The surface that the binder covered on L-fucose mutarotase, from the Terrabacteria group, was largely hydrophobic. Helices and strands contributed leucines, isoleucines and valines, and the surrounding loops added histidines, a phenylalanine, a methionine and exposed backbone.

Here is the target's sequence: MIYGALTHPQLLRALAAAGHGSKILLADANYPHTTGVNPRCELVSLNFAPGMLDVIQITEVLKQVCPIEKAEIMVPAPDAEQVEIPIHDEFKALLPDTEFAELSRFDFYDAARSEDVGIIIATGEQRLYGNLLLTVGVRQPGE

And here is the starting design, a minibinder of 74 residues: SNAERIAEQLQFAEFFRQMLEILLEMAKEWFRKRNAEETGEEDPEFTPEQEAFLAEFEQMIADIAALEAALASQ

Folding the sequences together gives this model.
């Protein structure tokens, strides 16, 4: 654990606890930051304005800097009438080589509360079902 | 092993810092564009609120860089 005169001790603890399969939650404007995350999760606010930054923008940047191993998305209940979710098509187009898992709302909350999720990013994403839970991959030593 | 664990921690911190560096530049450009639209100036200054946000963003990046250095020295 790293402490000192640094200004972001909770974020640094989350990063220092990171390991294989660490996850980042990109939360849309409707995500419940207090009940839908574990209490050790660090909230990073990148919602400058409605629609800025959105989840697509942040994911595009993250893709530039690291491998993305898995993406988990929230889908409506199976018996929900006629729901089209265009943002999910955009996620899949952005991450064509990434494994996707579709989770119900409550299963998504359970996944997002996992100890592997150390960081939640509050985004300006206004589209419904715009939450994206990403598992960051690792490079093997010596590559 | 402990060396492998530290390497994974360092790699994750590096990814997150690199992402924030790119997003910081995007935020600056967004603020400049918005301010230019509101003021009509070609190169408007950031507002005090925008300066405070950018300064905190920059400090977050610096703190992560310090974490990376500490992890690398293990």
């Amino acid at each position: 654990m790293i402490y000192g005169a640094l200004t972001h001790p909770q974020l640094l603890r989350a990063l220092a606890a990171a390991g294989h399969g660490s996850k980042i939650l990109l939360a849309d404007a409707n995500y419940p930051h207090t009940t839908g995350v574990n209490p050790r999760c660090e909230l990073v606010s990148l919602n400058f304005a409605p629609g800025m930054l959105d989840v697509i923008q942040i994911t595009e940047v993250l893709k530039q800097v690291c491998p993305i191993e898995k993406a988990e998305i929230m889908v409506p209940a199976p018996d929900a009438e006629q729901v089209e979710i265009p943002i999910h098509d955009e996620f899949k187009a952005l991450l064509p080589d990434t494994e996707f898992a579709e989770l119900s709302r409550f299963d998504f909350y359970d996944a997002a509360r996992s100890e592997d999720v150390g960081i939640i990013i509050a985004t300006g994403e206004q589209r419904l079902y715009g939450n994206l839970l990403l598992t960051v991959g690792v490079r093997q030593p010596g590559e | 092993s402990n060396a492998e664990r530290i390497a994974e921690q360092l790699q994750f911190a590096e990814f997150f810092r690199q992402m924030l560096e790119i997003l910081l530049e995007m935020a600056k450009e967004w603020f400049r564009k918005r301010n230019a639209e509101e003021t009509g100036e070609e190169d408007p200054e950031f507002t005090p609120e925008q300066e405070a946000f950018l300064a905190e963003f920059e400090q977050m990046i610096a703190d992560i860089a310090a974490l990376e250095a500490a992890l690398a020295s293990q």

The binder laid two helices across this surface. A script introduced mutations into the best binder so far, which we will call the working design, and each mutant was compared with it. Nothing was measured: the structures were predicted, and the effect of each change was inferred from a model's assessment of the interface.

## Mutant 1: Phe15Leu and Met19Val

We begin in the binder's first helix, with Phe15Leu and Met19Val. Phe15 lay against the target's Val65, Cys66, Pro67, Val136 and Arg139, and Met19 against its Val61, Leu62 and Ile121.

The mutant was predicted to bind far worse and was dropped. Leu15 reached only the target's Val65 and Cys66, while Val19 traded Ile121 for Val65. Both smaller side chains probably left space unfilled, though we cannot divide the blame.

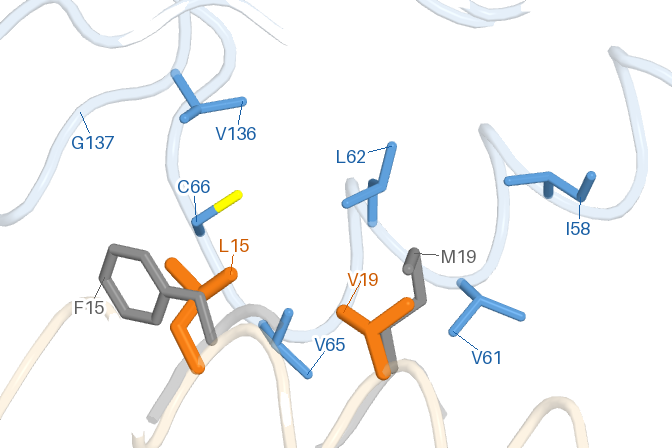
Phe15Leu and Met19Val, with old side chains in gray, new ones in orange, and target residues, including Val61, Val65 and Val136, in blue. Only one of the repeated predictions is pictured each time, with dashes for its possible hydrogen bonds; the text counts only contacts that most of the models share.

## Mutant 2: Met26Ile

Further along that helix, Met26Ile replaced a residue that only grazed the target's Met52, Leu53, Gln57 and Val61.

The predicted effect was positive, and this became the working design. Ile26 still only brushed the target's Leu53, Gln57 and Val61, so the contacts did not explain the gain.

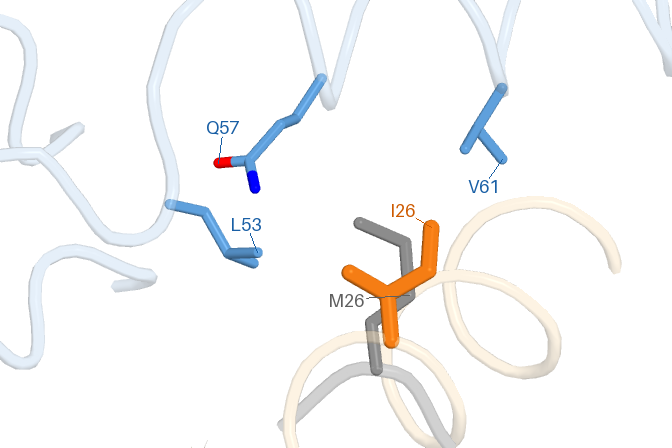
Met26Ile beside the target's Leu53, Gln57 and Val61.

## Mutant 3: Ile22Gln and Trp30Glu

Ile22Gln and Trp30Glu made two first-helix positions polar. Ile22 had rested on the target's Val61, and Trp30 on its Phe48 and Met52.

Together they were expected to enhance affinity, and both were kept. Gln22 held on to Val61. Glu30 touched Met52 and formed a hydrogen bond to the target's Gln57, while the binder's Arg34 also settled against Met52. That bond may have helped, but neither mutation was tested alone.

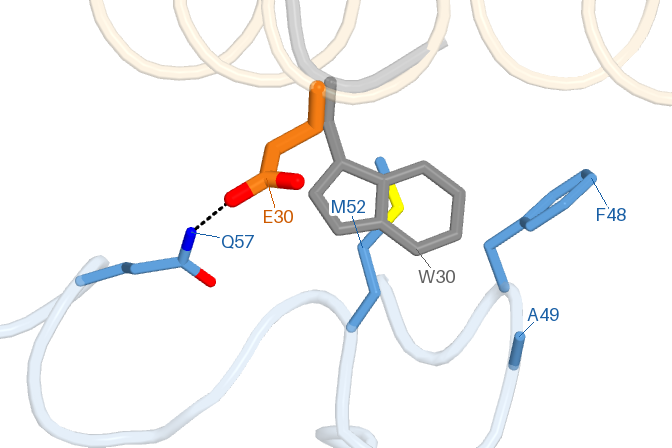
Trp30Glu with the target's Phe48, Ala49, Met52 and Gln57.

## Mutant 4: Glu45Ala

Glu45Ala removed a charge from the binder's connecting loop, where Glu45 made no lasting contact with the target.

Predicted binding was essentially unchanged, so glutamate stayed. Alanine did not engage the target either, which probably explains the indifference.

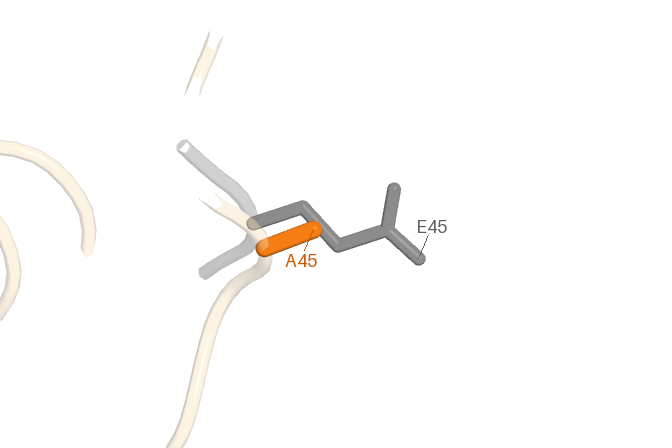
Glu45Ala, with no target residue near enough to draw.

## Mutant 5: Glu42Lys and Gln50Glu

Next came Glu42Lys in the loop and Gln50Glu in the second helix. Glu42 had no regular partner on the target, whereas Gln50 leaned on the target's Phe48.

The predicted effect was neutral, and neither was adopted. Lys42 remained unengaged, and Glu50, shaped much like glutamine, still met Phe48. Charge seemed to matter little here.

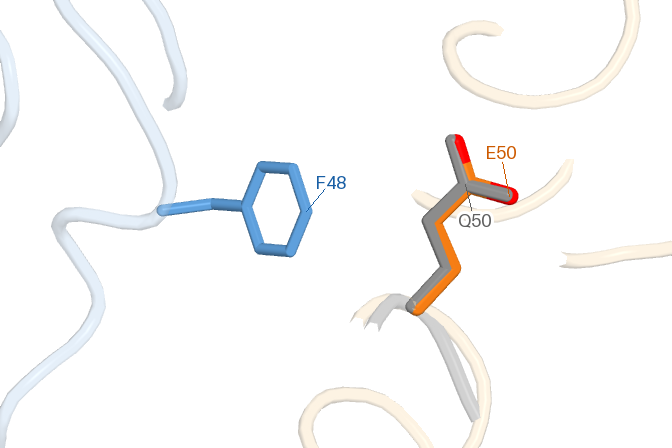
Gln50Glu next to the target's Phe48.

## Mutant 6: Phe16His

Phe16His exchanged one ring for another in the first helix. Phe16 sat among the target's Leu11, Leu15, Ile24, Ile119 and Ile121.

By the model, this mutant was far less likely to bind, and it was discarded. Of those partners, His16 retained only Ile119, and the binder shifted on the target. A smaller, polar ring was probably a poor match for a pocket lined with hydrocarbon.

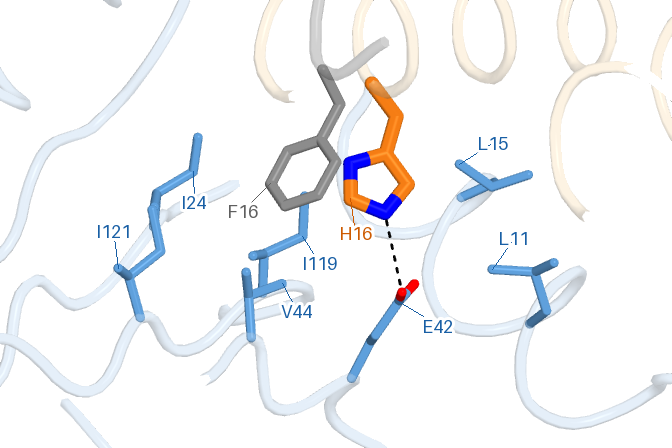
Phe16His amid target residues including Leu11, Leu15, Ile24 and Ile119.

## Mutant 7: Gln22Ala

Gln22Ala trimmed the first-helix glutamine that rested on the target's Val61.

The mutant was predicted to bind about as well, and Gln22 remained. Alanine still touched Val61, suggesting that this position needed neither a long side chain nor an amide.

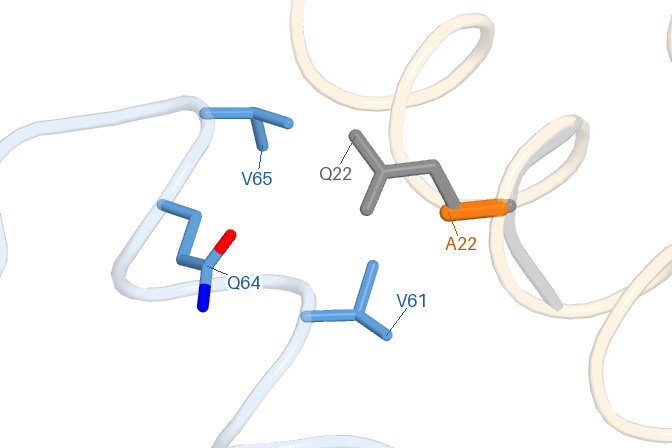
Gln22Ala near the target's Val61, Gln64 and Val65.

## Mutant 8: Phe31Val

Late in the first helix, Phe31Val replaced a ring that contacted the target's Phe48 and Met52.

The mutation was expected to reduce affinity and was not kept. Val31 reached Met52 but not Phe48, which also lost contact with the binder's Glu49. The likely cost was the packing between two aromatic rings.

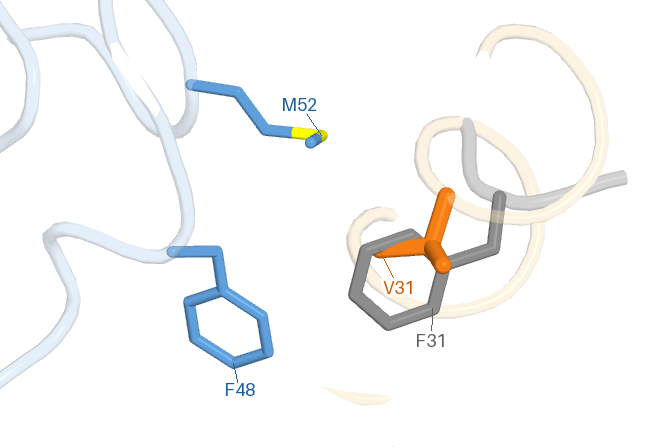
Phe31Val alongside the target's Phe48 and Met52.

## Mutant 9: Arg34Glu and Ile64Met

Arg34Glu and Ile64Met changed one residue in each helix. Arg34 had touched the target's Met52, and Ile64 its Leu15.

The predicted effect was strongly negative, so the working design stood. Glu34 let go of the target, Met64 met the target's Leu11 instead of Leu15, and the binder's Phe16 lost the target's Leu15 and Ile24. Methionine may have disturbed that shared pocket, although the charge reversal could also have contributed.

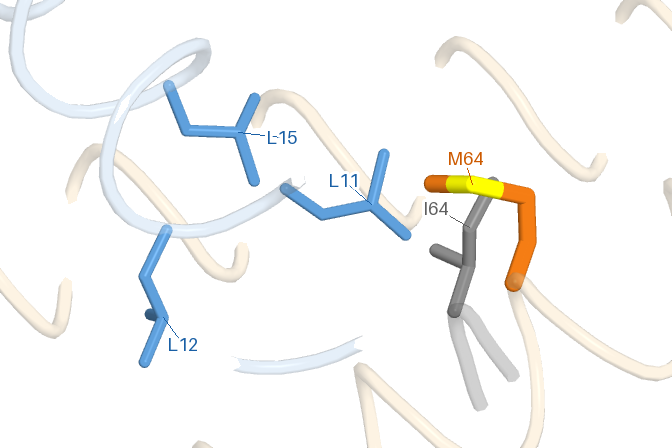
Ile64Met with the target's Leu11, Leu12 and Leu15.

## Mutant 10: Phe16Leu and Met60Gln

Phe16Leu returned to the hydrophobic pocket, accompanied by Met60Gln in the second helix. Met60 lay against the target's His8, Leu11 and Val44.

This pair was predicted to bind much worse and was set aside. Leu16 kept only the target's Ile119, and Gln60 scarcely reached Val44. Leucine gave up the same contacts as histidine had, hinting that the pocket needed size as well as hydrophobicity, though the second mutation clouded the comparison.

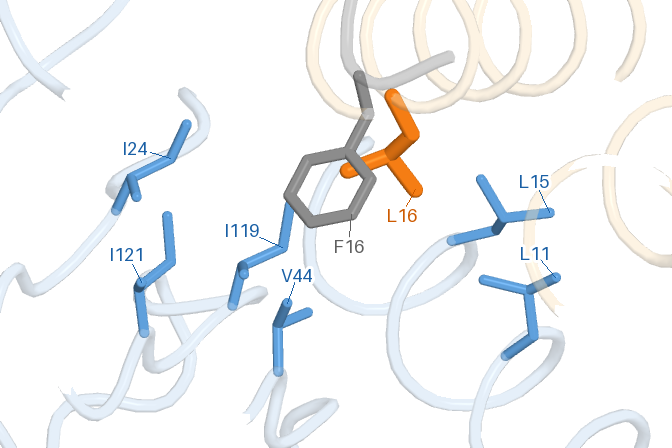
Phe16Leu among target residues including Leu15, Ile24, Ile119 and Ile121.

## Mutant 11: Ile64Phe

Ile64Phe put an aromatic ring in the second helix, where isoleucine touched the target's Leu15.

Expected affinity fell sharply, and Ile64 stayed. Like methionine before it, Phe64 contacted the target's Leu11, and this time the binder's Phe16 lost both Leu11 and Leu15. A side chain with longer reach apparently competed with Phe16 for room, so extra hydrophobic bulk could undo existing packing.

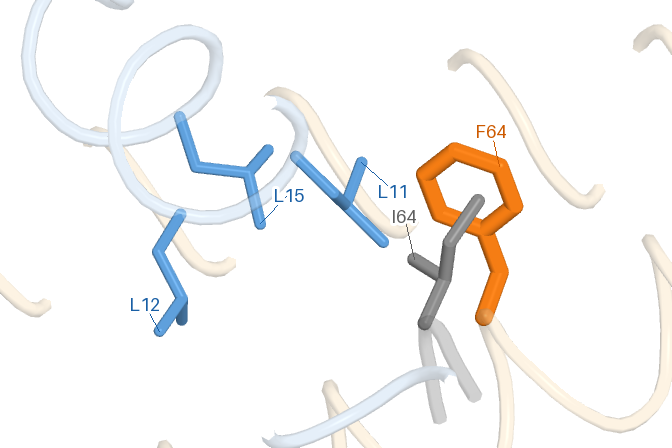
Ile64Phe beside the target's Leu11, Leu12 and Leu15.

## Mutant 12: Asp63Tyr

Next door, Asp63Tyr replaced an aspartate that hydrogen-bonded to the target's His8 and touched its Leu12.

The model made this mutant less likely to bind, and it was rejected. Tyr63 lay against both residues, but its hydrogen bond went to the backbone of His8 instead of the side chain. A compact carboxylate probably suited this loop better than a large, neutral ring.

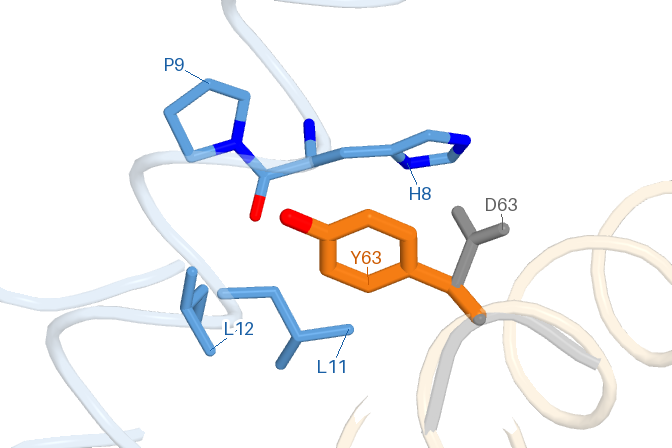
Asp63Tyr with the target's His8, Pro9, Leu11 and Leu12.

## Mutant 13: Ala13Trp and Leu23His

Ala13Trp and Leu23His both fell in the first helix. Ala13 had no consistent target contact, while Leu23 nestled against the target's Leu53, Ile58 and Val61.

The predicted effect was severely negative, and neither was retained. The model could not place the binder reliably, leaving no contacts to interpret. Burying a polar histidine in a hydrophobic patch was a plausible cause, but the bulky tryptophan could not be excluded.

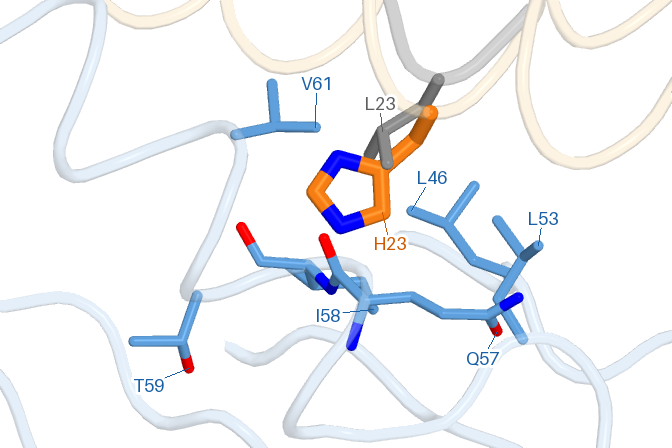
Leu23His, laid onto the earlier design's pose, near target residues including Leu53, Ile58 and Val61.

## Mutant 14: Phe57Met and Ala70Glu

In the second helix came Phe57Met and Ala70Glu. Phe57 touched the target's Leu46, and Ala70 had no steady partner.

The mutant was predicted to bind better and became the working design. Met57 still touched Leu46, and Glu70 stayed free of the target. The contacts therefore offered no explanation, and neither mutation could claim the credit alone.

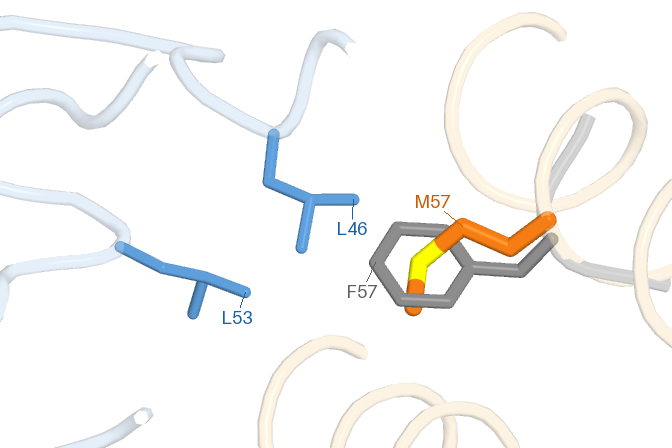
Phe57Met next to the target's Leu46 and Leu53.

## Mutant 15: Leu23Met and Glu30Ile

Leu23Met and Glu30Ile revisited the first helix. Leu23 contacted the target's Leu53, Ile58 and Val61, while Glu30 touched its Met52 and hydrogen-bonded to its Gln57.

These mutations were expected to reduce affinity greatly and were dropped. Met23 kept the same partners, but Ile30 could not bond to Gln57, and the binder's Phe12, Phe15 and Phe16 each lost some packing. The missing bond, an altered fit of the helix, or both may have been responsible.

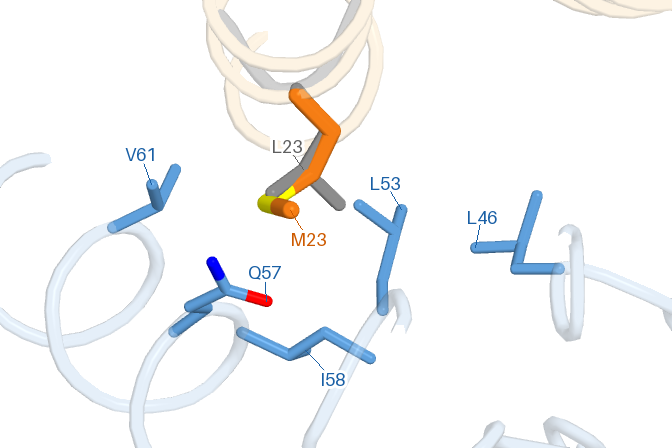
Leu23Met among the target's Leu46, Leu53, Gln57, Ile58 and Val61.

## Mutant 16: Glu56Asp and Leu67Asp

Glu56Asp and Leu67Asp placed two aspartates in the second helix. Glu56 had hydrogen-bonded to the target's His8, and Leu67 had covered its Leu12 and Leu15.

Binding was less likely, by the model, so the working design was unchanged. Asp67 touched only Leu12, and His8 lost its side-chain hydrogen bonds to binder positions 56 and 63. Aspartate was perhaps too short at position 56 and too polar at 67.

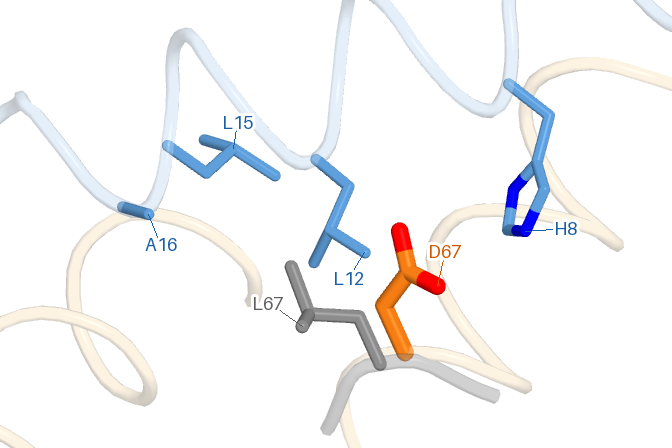
Leu67Asp with the target's His8, Leu12, Leu15 and Ala16.

## Mutant 17: Asp63Asn

Asp63Asn removed a charge while nearly preserving shape. In this working design, Asp63 touched the target's Leu6 and Leu12, and hydrogen-bonded to the backbone of its Thr7 and His8 and to the His8 side chain.

The predicted effect was negative, and aspartate stayed. Asn63 made only a hydrogen bond to the backbone of Leu6. Asparagine swaps an accepting oxygen for a donating nitrogen, so this result, like the tyrosine one, suggested that the loop preferred a carboxylate.

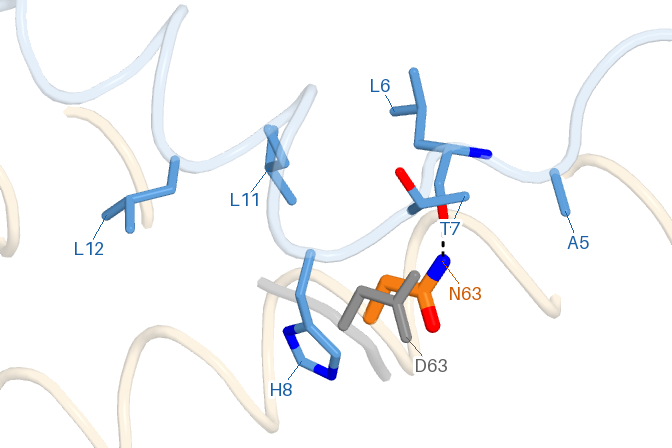
Asp63Asn beside target residues including Leu6, Thr7, His8 and Leu12.

## Mutant 18: Glu49Tyr and Glu56Tyr

Glu49Tyr and Glu56Tyr replaced two second-helix glutamates. Glu49 lay against the target's Phe48, and Glu56 hydrogen-bonded to its His8.

The mutant was predicted to bind far worse and was not adopted. No trustworthy arrangement of the complex emerged, so we cannot tell whether lost charge, the lost bond or added bulk was responsible.

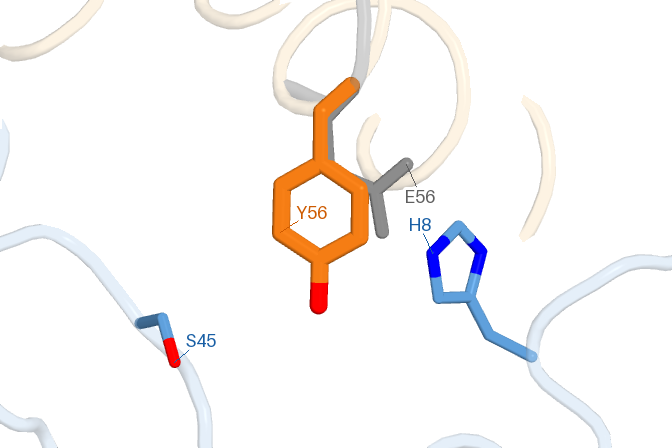
Glu56Tyr, laid onto the earlier design's pose, with the target's His8 and Ser45.

## What this target wanted

The best design overall was mutant 14, carrying Ile22Gln, Met26Ile, Trp30Glu, Phe57Met and Ala70Glu. It was predicted to bind far better than the starting design, and its interface was modelled with confidence.

Here is its sequence: SNAERIAEQLQFAEFFRQMLEQLLEIAKEEFRKRNAEETGEEDPEFTPEQEAFLAEMEQMIADIAALEAELASQ

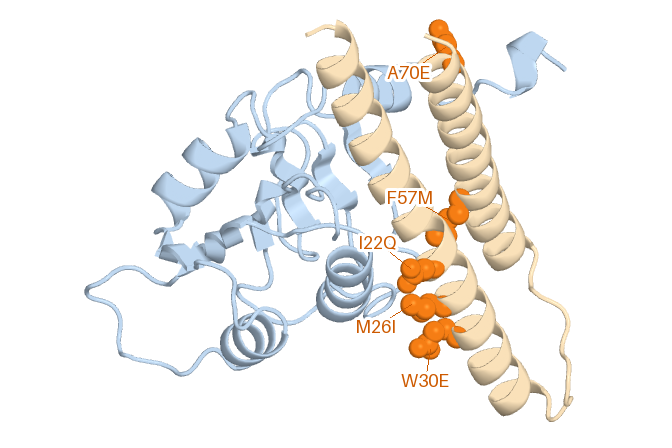
The whole final complex, with the target in pale blue, the binder in pale orange, and side chains that differ from the start as orange spheres.

So what did the predictions favor? On the binder's first helix, they favored large hydrophobic side chains: Phe16 in the pocket around the target's Leu15, Ile24 and Ile119, and Phe31 against the target's Phe48. The binder's Phe15, Met19 and Leu23 also appeared important, though they changed only in pairs, and its Phe12 packed broadly but was never mutated. On the second helix, Ile64 was preferred to longer side chains, with Met60 and Leu67 probably supporting it.

Around that hydrophobic center, the predictions favored carboxylates with specific partners. The clearest was the binder's Asp63 at the target's Thr7 and His8. Paired mutations also pointed to Glu56 facing the target's His8, and Glu30 facing its Gln57. Elsewhere on the binder, isoleucine was preferred to methionine at 26, methionine was accepted at 57, and positions 22, 42, 45, 50 and 70 tolerated the changes tried.

By these predictions, the things to avoid were shrinking the first helix's hydrophobic anchors, making them polar, crowding Phe16 from the neighboring helix, and giving up the carboxylates that reached the target's His8.